# Design review: a minibinder against an NlpC/P60 domain-containing protein

The target is an NlpC/P60 domain-containing protein from Gammaproteobacteria.

Target sequence: MKREIIQGSCWDYANAVYNRAGYPNRNGQRITIFKGKKSGPYAAIALIEPGDFLYYINHSYYDVEHSAIFIEWIDIQRSTALMLSYGGEHRKAPARYRPYDLSSVYRIIRAN

Starting binder sequence: SEEELNQLEDQTEGMYSLLKQFKNDPRLSRLFRRFERLYDRFNAAFNRLEEDPSNEEAKRRVREEHKRVEEEFKRIVARAGVSVDELRRRKRQ

This is the structural model for those sequences.
């Protein structure tokens, strides 16, 4: 995905990545690997694979919610993963690779 | 550390996400707009840091801007007269 600033949220960016890769949210192009509630229980980290479209929450920071693309584990013991993350149009910066805590993943979507 | 600075970004984003509920509140909207300006300053400082991660002045600037954002967050929460836990519950609705 080339570096760009788009209108919308972190979800809109991850959705755009999937659309451009040929996995629109229709006709079985995406499968749900895990679907839970924001309050939990959360996905086992073993379910997550490279390229997954994750919905996650950070309870330590006022329950801020994110949607981003999973790249790889940085420290699996601490649930820290490198994510391709867009901060939303308000940030006025393109998406970047940044570590995030994945202890509270409540939805996992995968390209089919 | 990079971890510390990323935590400041997360905390600041969390504060913004919580305070957005006051955007159109007649008592608090002016304070929220001031918070938004401080949030924009923090984000600009953080973007500069991401362009040059070893720059110590950029790191100091991010910490300074975070402190200003946090102070304004506390002022707004105090003026709203409700707990952070209650604001979190309202956000989830």
């Amino acid at each position: 995905m080339k570096r760009e600033i788009i209108q919308g949220s972190c979800w809109d960016y991850a959705n755009a990545v999937y659309n451009r890769a040929g996995y629109p949210n229709r006709n079985g192009q995406r499968i749900t690997i895990f679907k839970g509630k924001k309050s939990g229980p959360y996905a086992a980290i073993a379910l997550i694979e490279p390229g997954d479209f994750l919905y996650y929450i950070n309870h330590s920071y006022y329950d801020v919610e994110h949607s981003a693309i999973f790249i790889e584990w940085i420290d699996i013991q601490r649930s820290t993963a490198l994510m391709l993350s867009y901060g939303g149009e308000h940030r006025k910066a393109p998406a970047r690779y940044r570590p995030y805590d994945l202890s509270s993943v409540y939805r996992i979507i995968r390209a089919n | 550390s990079e971890e510390e600075l990323n935590q400041l970004e997360d905390q600041t984003e969390g504060m913004y996400s919580l305070l957005k509920q006051f955007k159109n509140d007649p008592r608090l909207s002016r304070l929220f707009r001031r918070f938004e300006r401080l949030y924009d300053r923090f984000n600009a400082a953080f973007n500069r840091l991401e362009e040059d991660p070893s720059n110590e002045e950029a790191k100091r600037r991010v910490r300074e801007e975070h402190k200003r954002v946090e102070e304004e967050f506390k002022r707004i929460v105090a003026r709203a007269g409700v707990s952070v836990d209650e604001l979190r519950r309202r956000k989830r609705q």

All structures and outcomes here are computed, so each verdict reflects a predicted interface score rather than a measured affinity.

## The target's tyrosine loop and arginine patch

Step 1 gives the binder serine in place of Gln11, tyrosine in place of Asp40 and leucine in place of Lys91. In the starting design, the first template, Gln11 rests on target Tyr61, Asp40 hydrogen-bonds to target His90, and Lys91 to the backbone of target Tyr62 and Asp63. The variant is far inferior by the score and is dropped. It cannot be placed reliably on the target, so contacts offer no explanation.

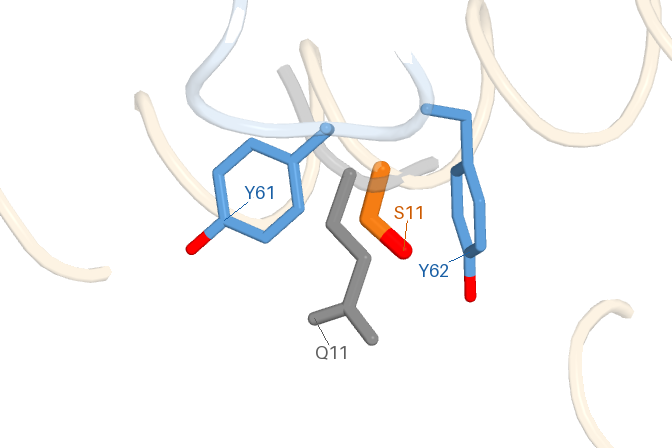
Serine (orange) in place of binder Gln11 (gray), with target Tyr61 and Tyr62 (blue). Each close-up shows one of several predicted models, with close polar atoms joined by dashes; the discussion ignores those that don't recur across predictions.

Step 2 puts leucine in place of Glu50, a helix 2 residue that forms salt bridges with target Arg91 and Arg96. The substitution is predicted to boost binding and joins the template. Leu50 lies against target Arg96, and binder Asn43 gains a hydrogen bond to target Arg91. Arginine has a hydrocarbon stem as well as a charged tip, which may explain why a nonpolar neighbor suits it.

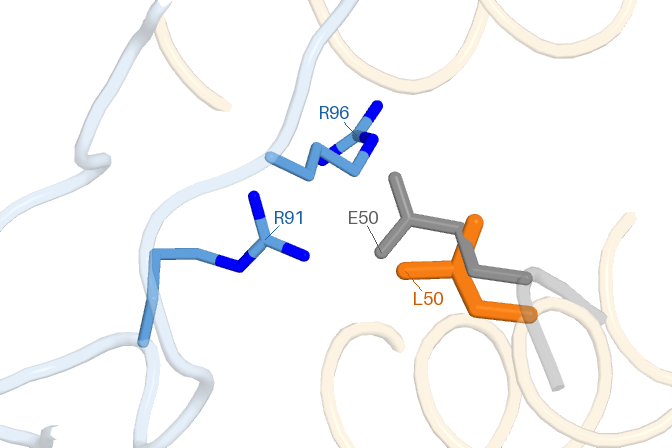
Leucine in place of binder Glu50, with target Arg91 and Arg96.

Step 3 alters helix 1, with aspartate in place of both Asn6 and Glu13 and glutamine in place of Gly14. Asn6 touches target Arg98, Glu13 touches target Val64, and Gly14 just grazes the target's tyrosine loop. By the score the combination is inferior, and the template stands. Asp6 pairs with target Arg96, Asp13 with target Arg91, and Gln14 bonds to the backbone of target Asn58 and Tyr62. However, binder Lys91 loses its backbone bonds to the loop, perhaps because the glutamine intrudes.

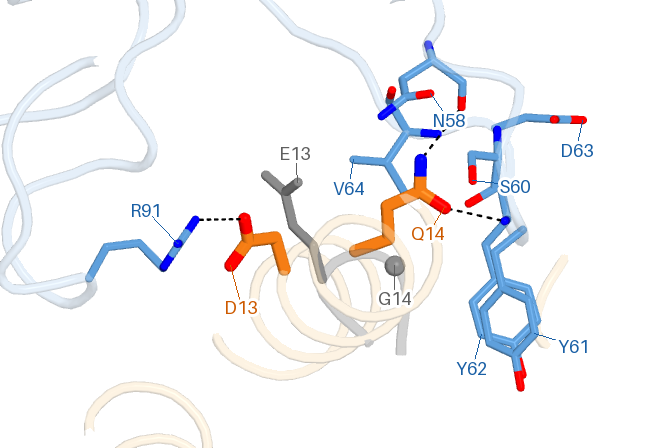
Glutamine in place of binder Gly14 and aspartate in place of Glu13, with target Asn58, Tyr62, Val64 and Arg91.

Step 4 combines lysine in place of Glu13, serine in place of Phe46 and glutamine in place of Arg88. On the target, Glu13 meets Val64, Phe46 skims Arg91 and Arg96, and Arg88 touches Tyr62 and pairs with Asp63. Predicted binding diminishes, so none is kept. The new residues hydrogen-bond to target His66, Arg91 and the Tyr62 backbone, respectively. That may not repay the salt bridges lost at binder position 88 and between binder Glu9 and target Arg98.

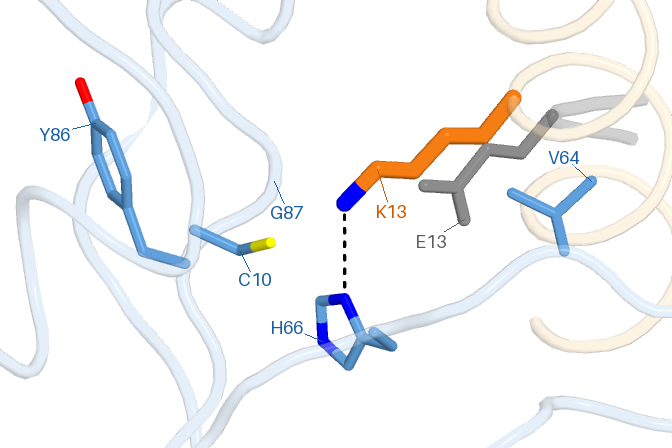
Lysine in place of binder Glu13, with target Val64, His66 and Gly87.

Step 5 brings aspartate in place of Gln7 and leucine in place of both Gln11 and Phe46. Gln7 hardly reaches target Tyr61, Gln11 rests on it, and Phe46 only brushes target Arg91 and Arg96. Superior by the score, this variant becomes the template. Asp7 hydrogen-bonds to target Tyr61, Leu11 lies against the same residue, and Leu46 meets target Arg91. A closer fit at both patches is plausible, though no single substitution can claim the credit.

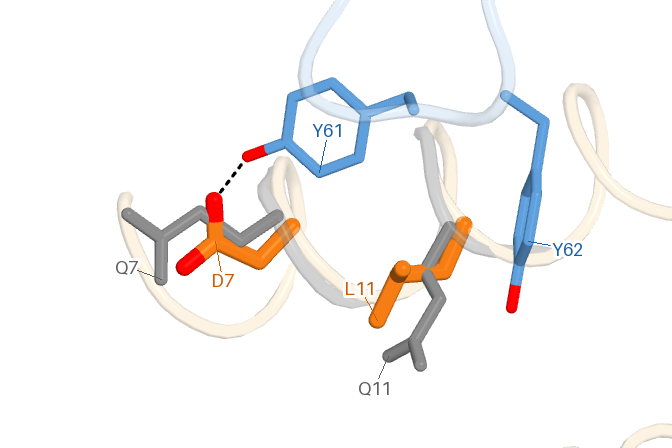
Leucine in place of binder Gln11 and aspartate in place of Gln7, with target Tyr61 and Tyr62.

Step 6 tries histidine in place of Phe73, which meets target Tyr62 from helix 3, and leucine in place of Lys91, which bonds to the backbone of target Tyr62 and Asp63 from helix 4. The pair is predicted to diminish binding greatly and is discarded. His73 scarcely reaches the tyrosine, and Leu91, whose side chain cannot donate hydrogen bonds, finds no lasting partner. Either loss could loosen the hold on the loop.

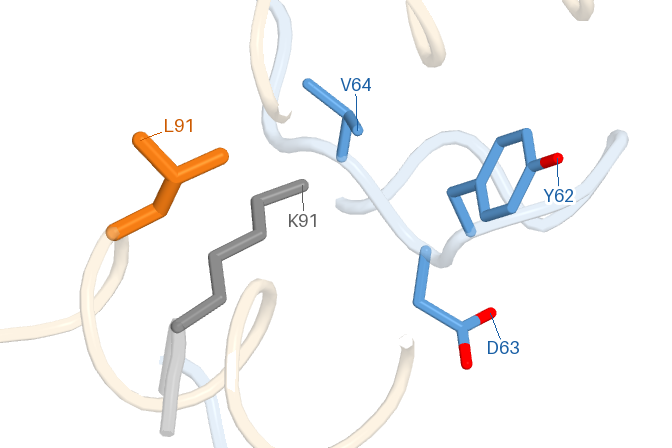
Leucine in place of binder Lys91, with target Tyr62, Asp63 and Val64.

## The acidic face of binder helix 1

Step 7 places glutamate in place of Asp10, which touches target Tyr61 and pairs with target Arg98. The score is essentially unchanged, and Asp10 stays. The longer side chain hydrogen-bonds to target Asn58 and His66, while binder Glu13 takes over the salt bridge to Arg98. The exchange of partners appears to balance out.

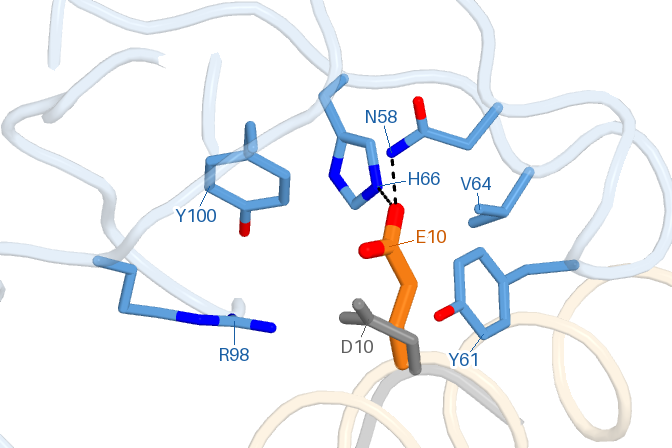
Glutamate in place of binder Asp10, with target Asn58, Tyr61, His66 and Arg98.

Step 8 tests arginine in place of Glu13, which in this template contacts target Val64 and hydrogen-bonds to target His66. The result is inferior by the score and is not adopted. Arg13 keeps the histidine bond and reaches target Gly87, but it brings positive charge close to target Arg96, and binder Glu9 loses its bridge to target Arg98. Repulsion is a likely cause.

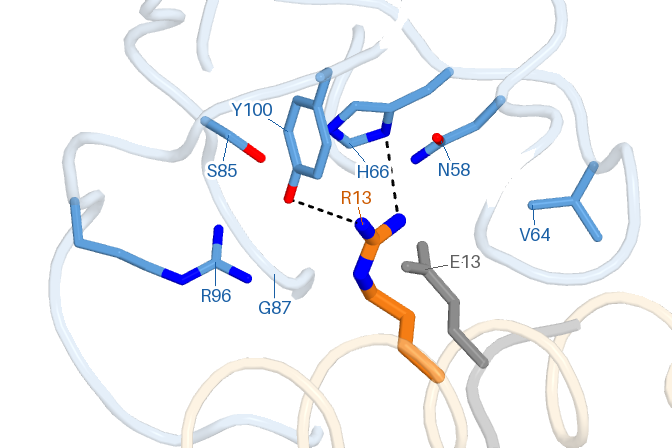
Arginine in place of binder Glu13, with target His66, Gly87 and Arg96.

Step 9 uses lysine in place of both Glu9 and Glu13, with threonine in place of Arg88. Glu9 pairs with target Arg91, Arg96 and Arg98; Glu13 meets target Val64 and His66; Arg88 engages target Asp63 and the His59 backbone. Predicted binding diminishes sharply, leaving the template as it is. No dependable model of the complex emerges. Reversing charges beside the target's arginines is a reasonable suspect, but its effect cannot be separated from that of the threonine.

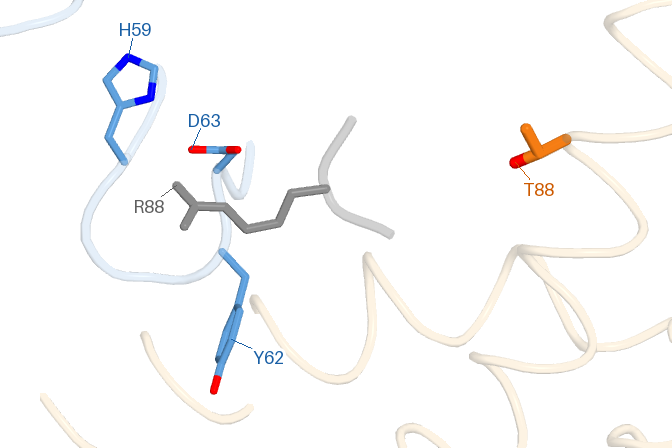
Threonine in place of binder Arg88, laid onto the template's pose, with target His59, Tyr62 and Asp63.

Step 10 has phenylalanine in place of Asp7, which both touches and hydrogen-bonds to target Tyr61. This design is far inferior by the score, so Asp7 remains. Phe7 still contacts the tyrosine but cannot make the hydrogen bond, suggesting that a small polar partner serves better here than a bulky ring.

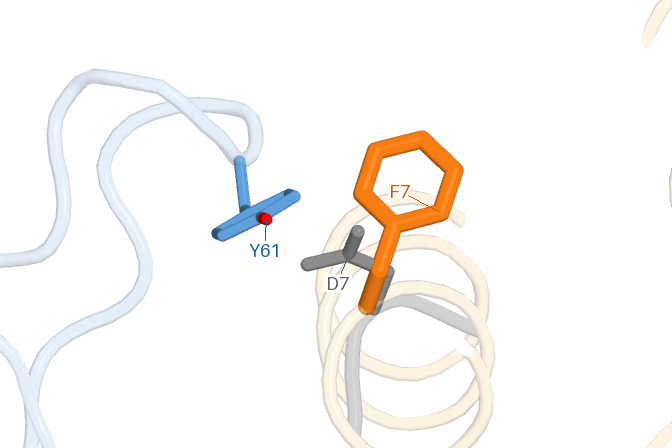
Phenylalanine in place of binder Asp7, with target Tyr61.

Step 11 introduces glutamine in place of Asp10, the neighbor of target Tyr61 and Arg98. Predicted binding holds about level, and the template is retained. Gln10 stays against Tyr61 and bonds to target Asn58 and the Pro99 backbone, while binder Glu13 again picks up Arg98. The charge at position 10 seems dispensable when a nearby acid can stand in.

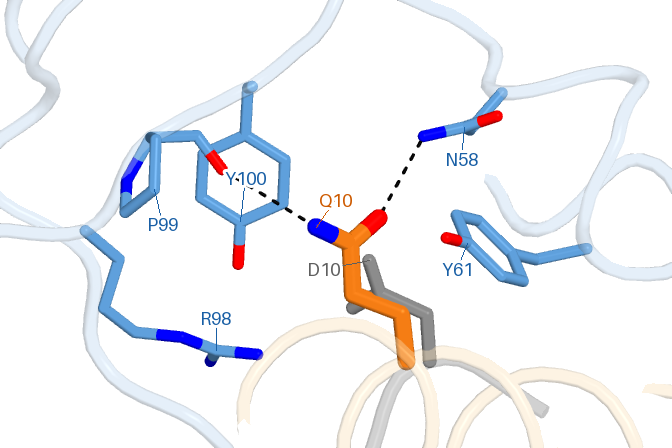
Glutamine in place of binder Asp10, with target Asn58, Tyr61, Arg98 and Pro99.

## Around target Tyr62, Asp63 and His90

Step 12 pairs serine in place of Glu13 with tyrosine in place of Arg88. The glutamate contacts target Val64 and His66, and the arginine engages target Asp63 and the His59 backbone. Together the substitutions are predicted to diminish binding greatly, and both are dropped. Ser13 makes only faint contact with Val64, while Tyr88 offers Asp63 a hydrogen bond but no charge. Binder Asp7 also loses its bond to target Tyr61, so several losses may add up.

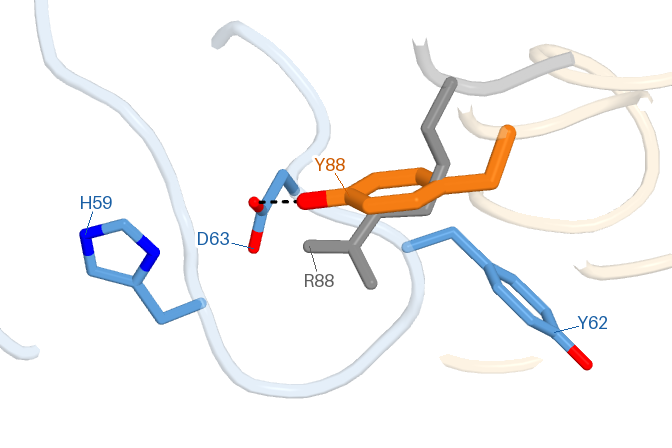
Tyrosine in place of binder Arg88, with target His59, Tyr62 and Asp63.

Step 13 sets asparagine in place of Tyr39, which leans on target His90, and lysine in place of Arg88, the partner of target His59 and Asp63. The variant is superior by the score, and both substitutions enter the template. Asn39 largely leaves His90, which now hydrogen-bonds to binder Glu13, and binder Asp40 gains a salt bridge to target Lys92. Lys88 lies along target Tyr62 and Asp63, keeping a basic side chain beside the acid. The gain could come from either site.

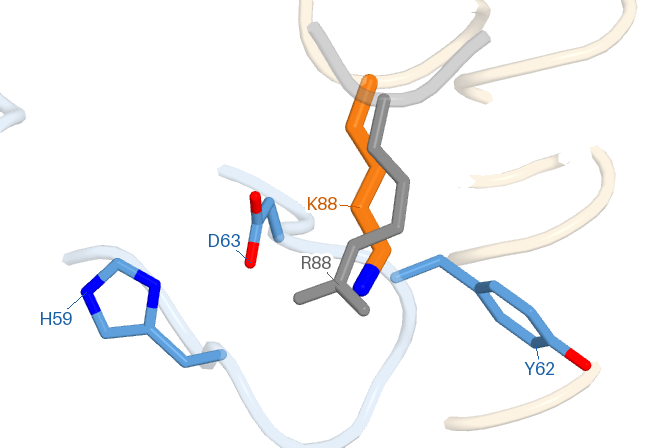
Lysine in place of binder Arg88, with target His59, Tyr62 and Asp63.

Step 14 puts isoleucine in place of Phe73, which sits against target Tyr62. By the score it is far inferior, and Phe73 stays. Ile73 has no consistent target contact, and distant interactions lapse, including that of binder Leu50 with target Arg96. Since histidine also falls short of the tyrosine in step 6, the site probably needs the reach of phenylalanine's nonpolar ring.

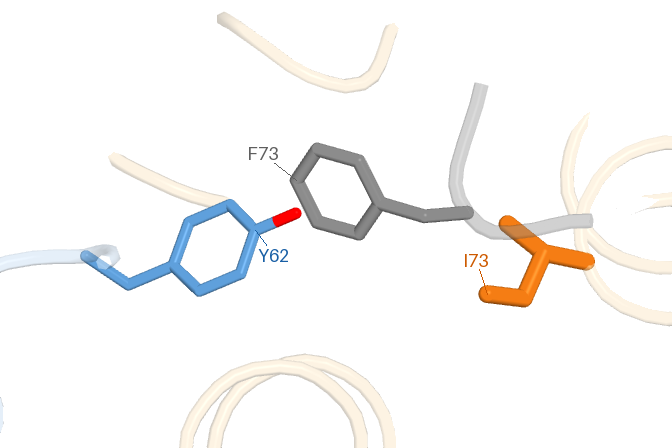
Isoleucine in place of binder Phe73, with target Tyr62.

Step 15 combines asparagine in place of Glu13, now bonded to target His90, with tryptophan in place of Asp40, now paired with target Lys92. Binding is predicted to diminish steeply, so neither is carried forward. Asn13 merely skims target Val64 and Gly87, and Trp40 does the same at target His90 and Lys92. Giving up polar contacts for so little packing is the likely cost.

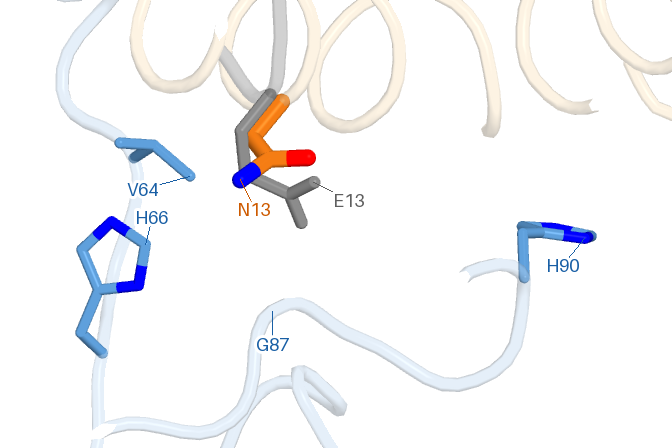
Asparagine in place of binder Glu13, with target Val64, Gly87 and His90.

## Where binder helix 1 crosses target Val64

Step 16 tries tyrosine in place of Gly14, which lightly touches target Tyr61, Tyr62 and Val64. The variant proves far inferior by the score and is set aside. Tyr14 contacts Val64, but the binder shifts, and its Asp7 and Asp10 lose interactions with target Tyr61. The ring apparently cannot fit without displacing the helix.

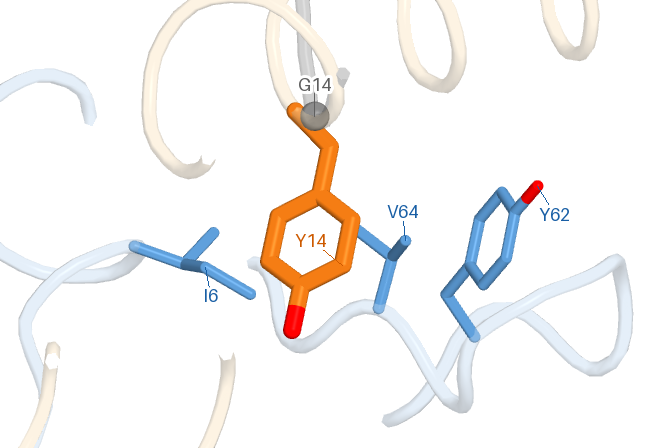
Tyrosine in place of binder Gly14, with the template laid onto the new pose beside target Ile6, Tyr62 and Val64.

Step 17 tests alanine in place of Gly14, beside the same loop residues. This substitution is predicted to diminish binding greatly, and glycine is retained. Ala14 presses against target Tyr61, Tyr62 and Val64, while binder Glu13 loses its bond to target His90. The added contact may really be crowding: together with the glutamine and tyrosine variants, it suggests there is too little room even for a methyl group.

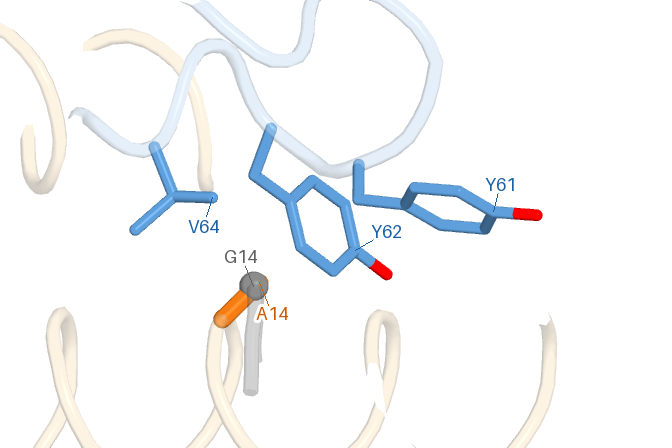
Alanine in place of binder Gly14, with target Tyr61, Tyr62 and Val64.

Step 18 introduces phenylalanine in place of Glu13, the hydrogen-bond partner of target His90. The two designs are comparable by the score, and the template stands. Phe13 rests on target Val64, and binder Asn43 gains a bond to the His90 backbone, which may offset the lost interaction.

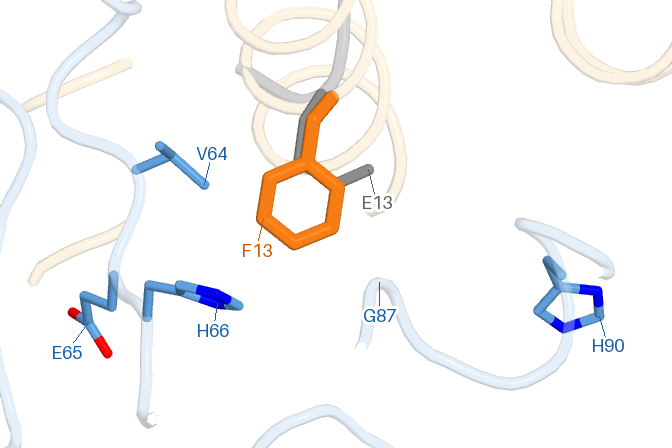
Phenylalanine in place of binder Glu13, with target Val64, His66 and His90.

## The whole interface

The best design is the template from step 13, far superior to the start by the score. It carries Leu50 from step 2, Asp7, Leu11 and Leu46 from step 5, and Asn39 and Lys88 from step 13. Its interface is modelled with confidence.

Final binder sequence: SEEELNDLEDLTEGMYSLLKQFKNDPRLSRLFRRFERLNDRFNAALNRLLEDPSNEEAKRRVREEHKRVEEEFKRIVARAGVSVDELKRRKRQ

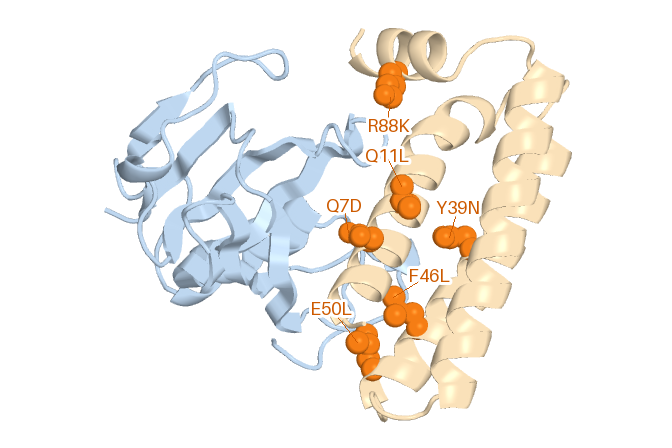
The final complex, with the target pale blue, the binder pale orange and side chains that differ from the start as orange spheres.

The predictions favor a binder that closely surrounds the target's tyrosine loop. Target Tyr61 suits a small hydrogen-bonding partner at binder position 7, with Leu11 alongside. Target Tyr62 suits phenylalanine at binder position 73, accompanied by nonpolar Met15, Leu18 and Val84. Glycine is preferred at binder position 14, and basic side chains at 88, 91 and 92 complement target Asp63, although no step isolates their contributions.

Opposite target Arg91, Arg96 and Arg98, the favored binder mixes negative charge, notably Glu9, with leucines at 46 and 50. Binder Asp40 supplies an acid for target Lys92. Binder position 10 accepts aspartate, glutamate or glutamine, and position 13 accepts glutamate or phenylalanine.

The clearest predicted liabilities in the binder come from single substitutions: a side chain at 14, isoleucine at 73, phenylalanine at 7 and, less severely, arginine at 13. Combined substitutions argue more tentatively against lysine at 9 or 13, short polar residues at 13, aromatics at 40 and uncharged residues at 88 or 91.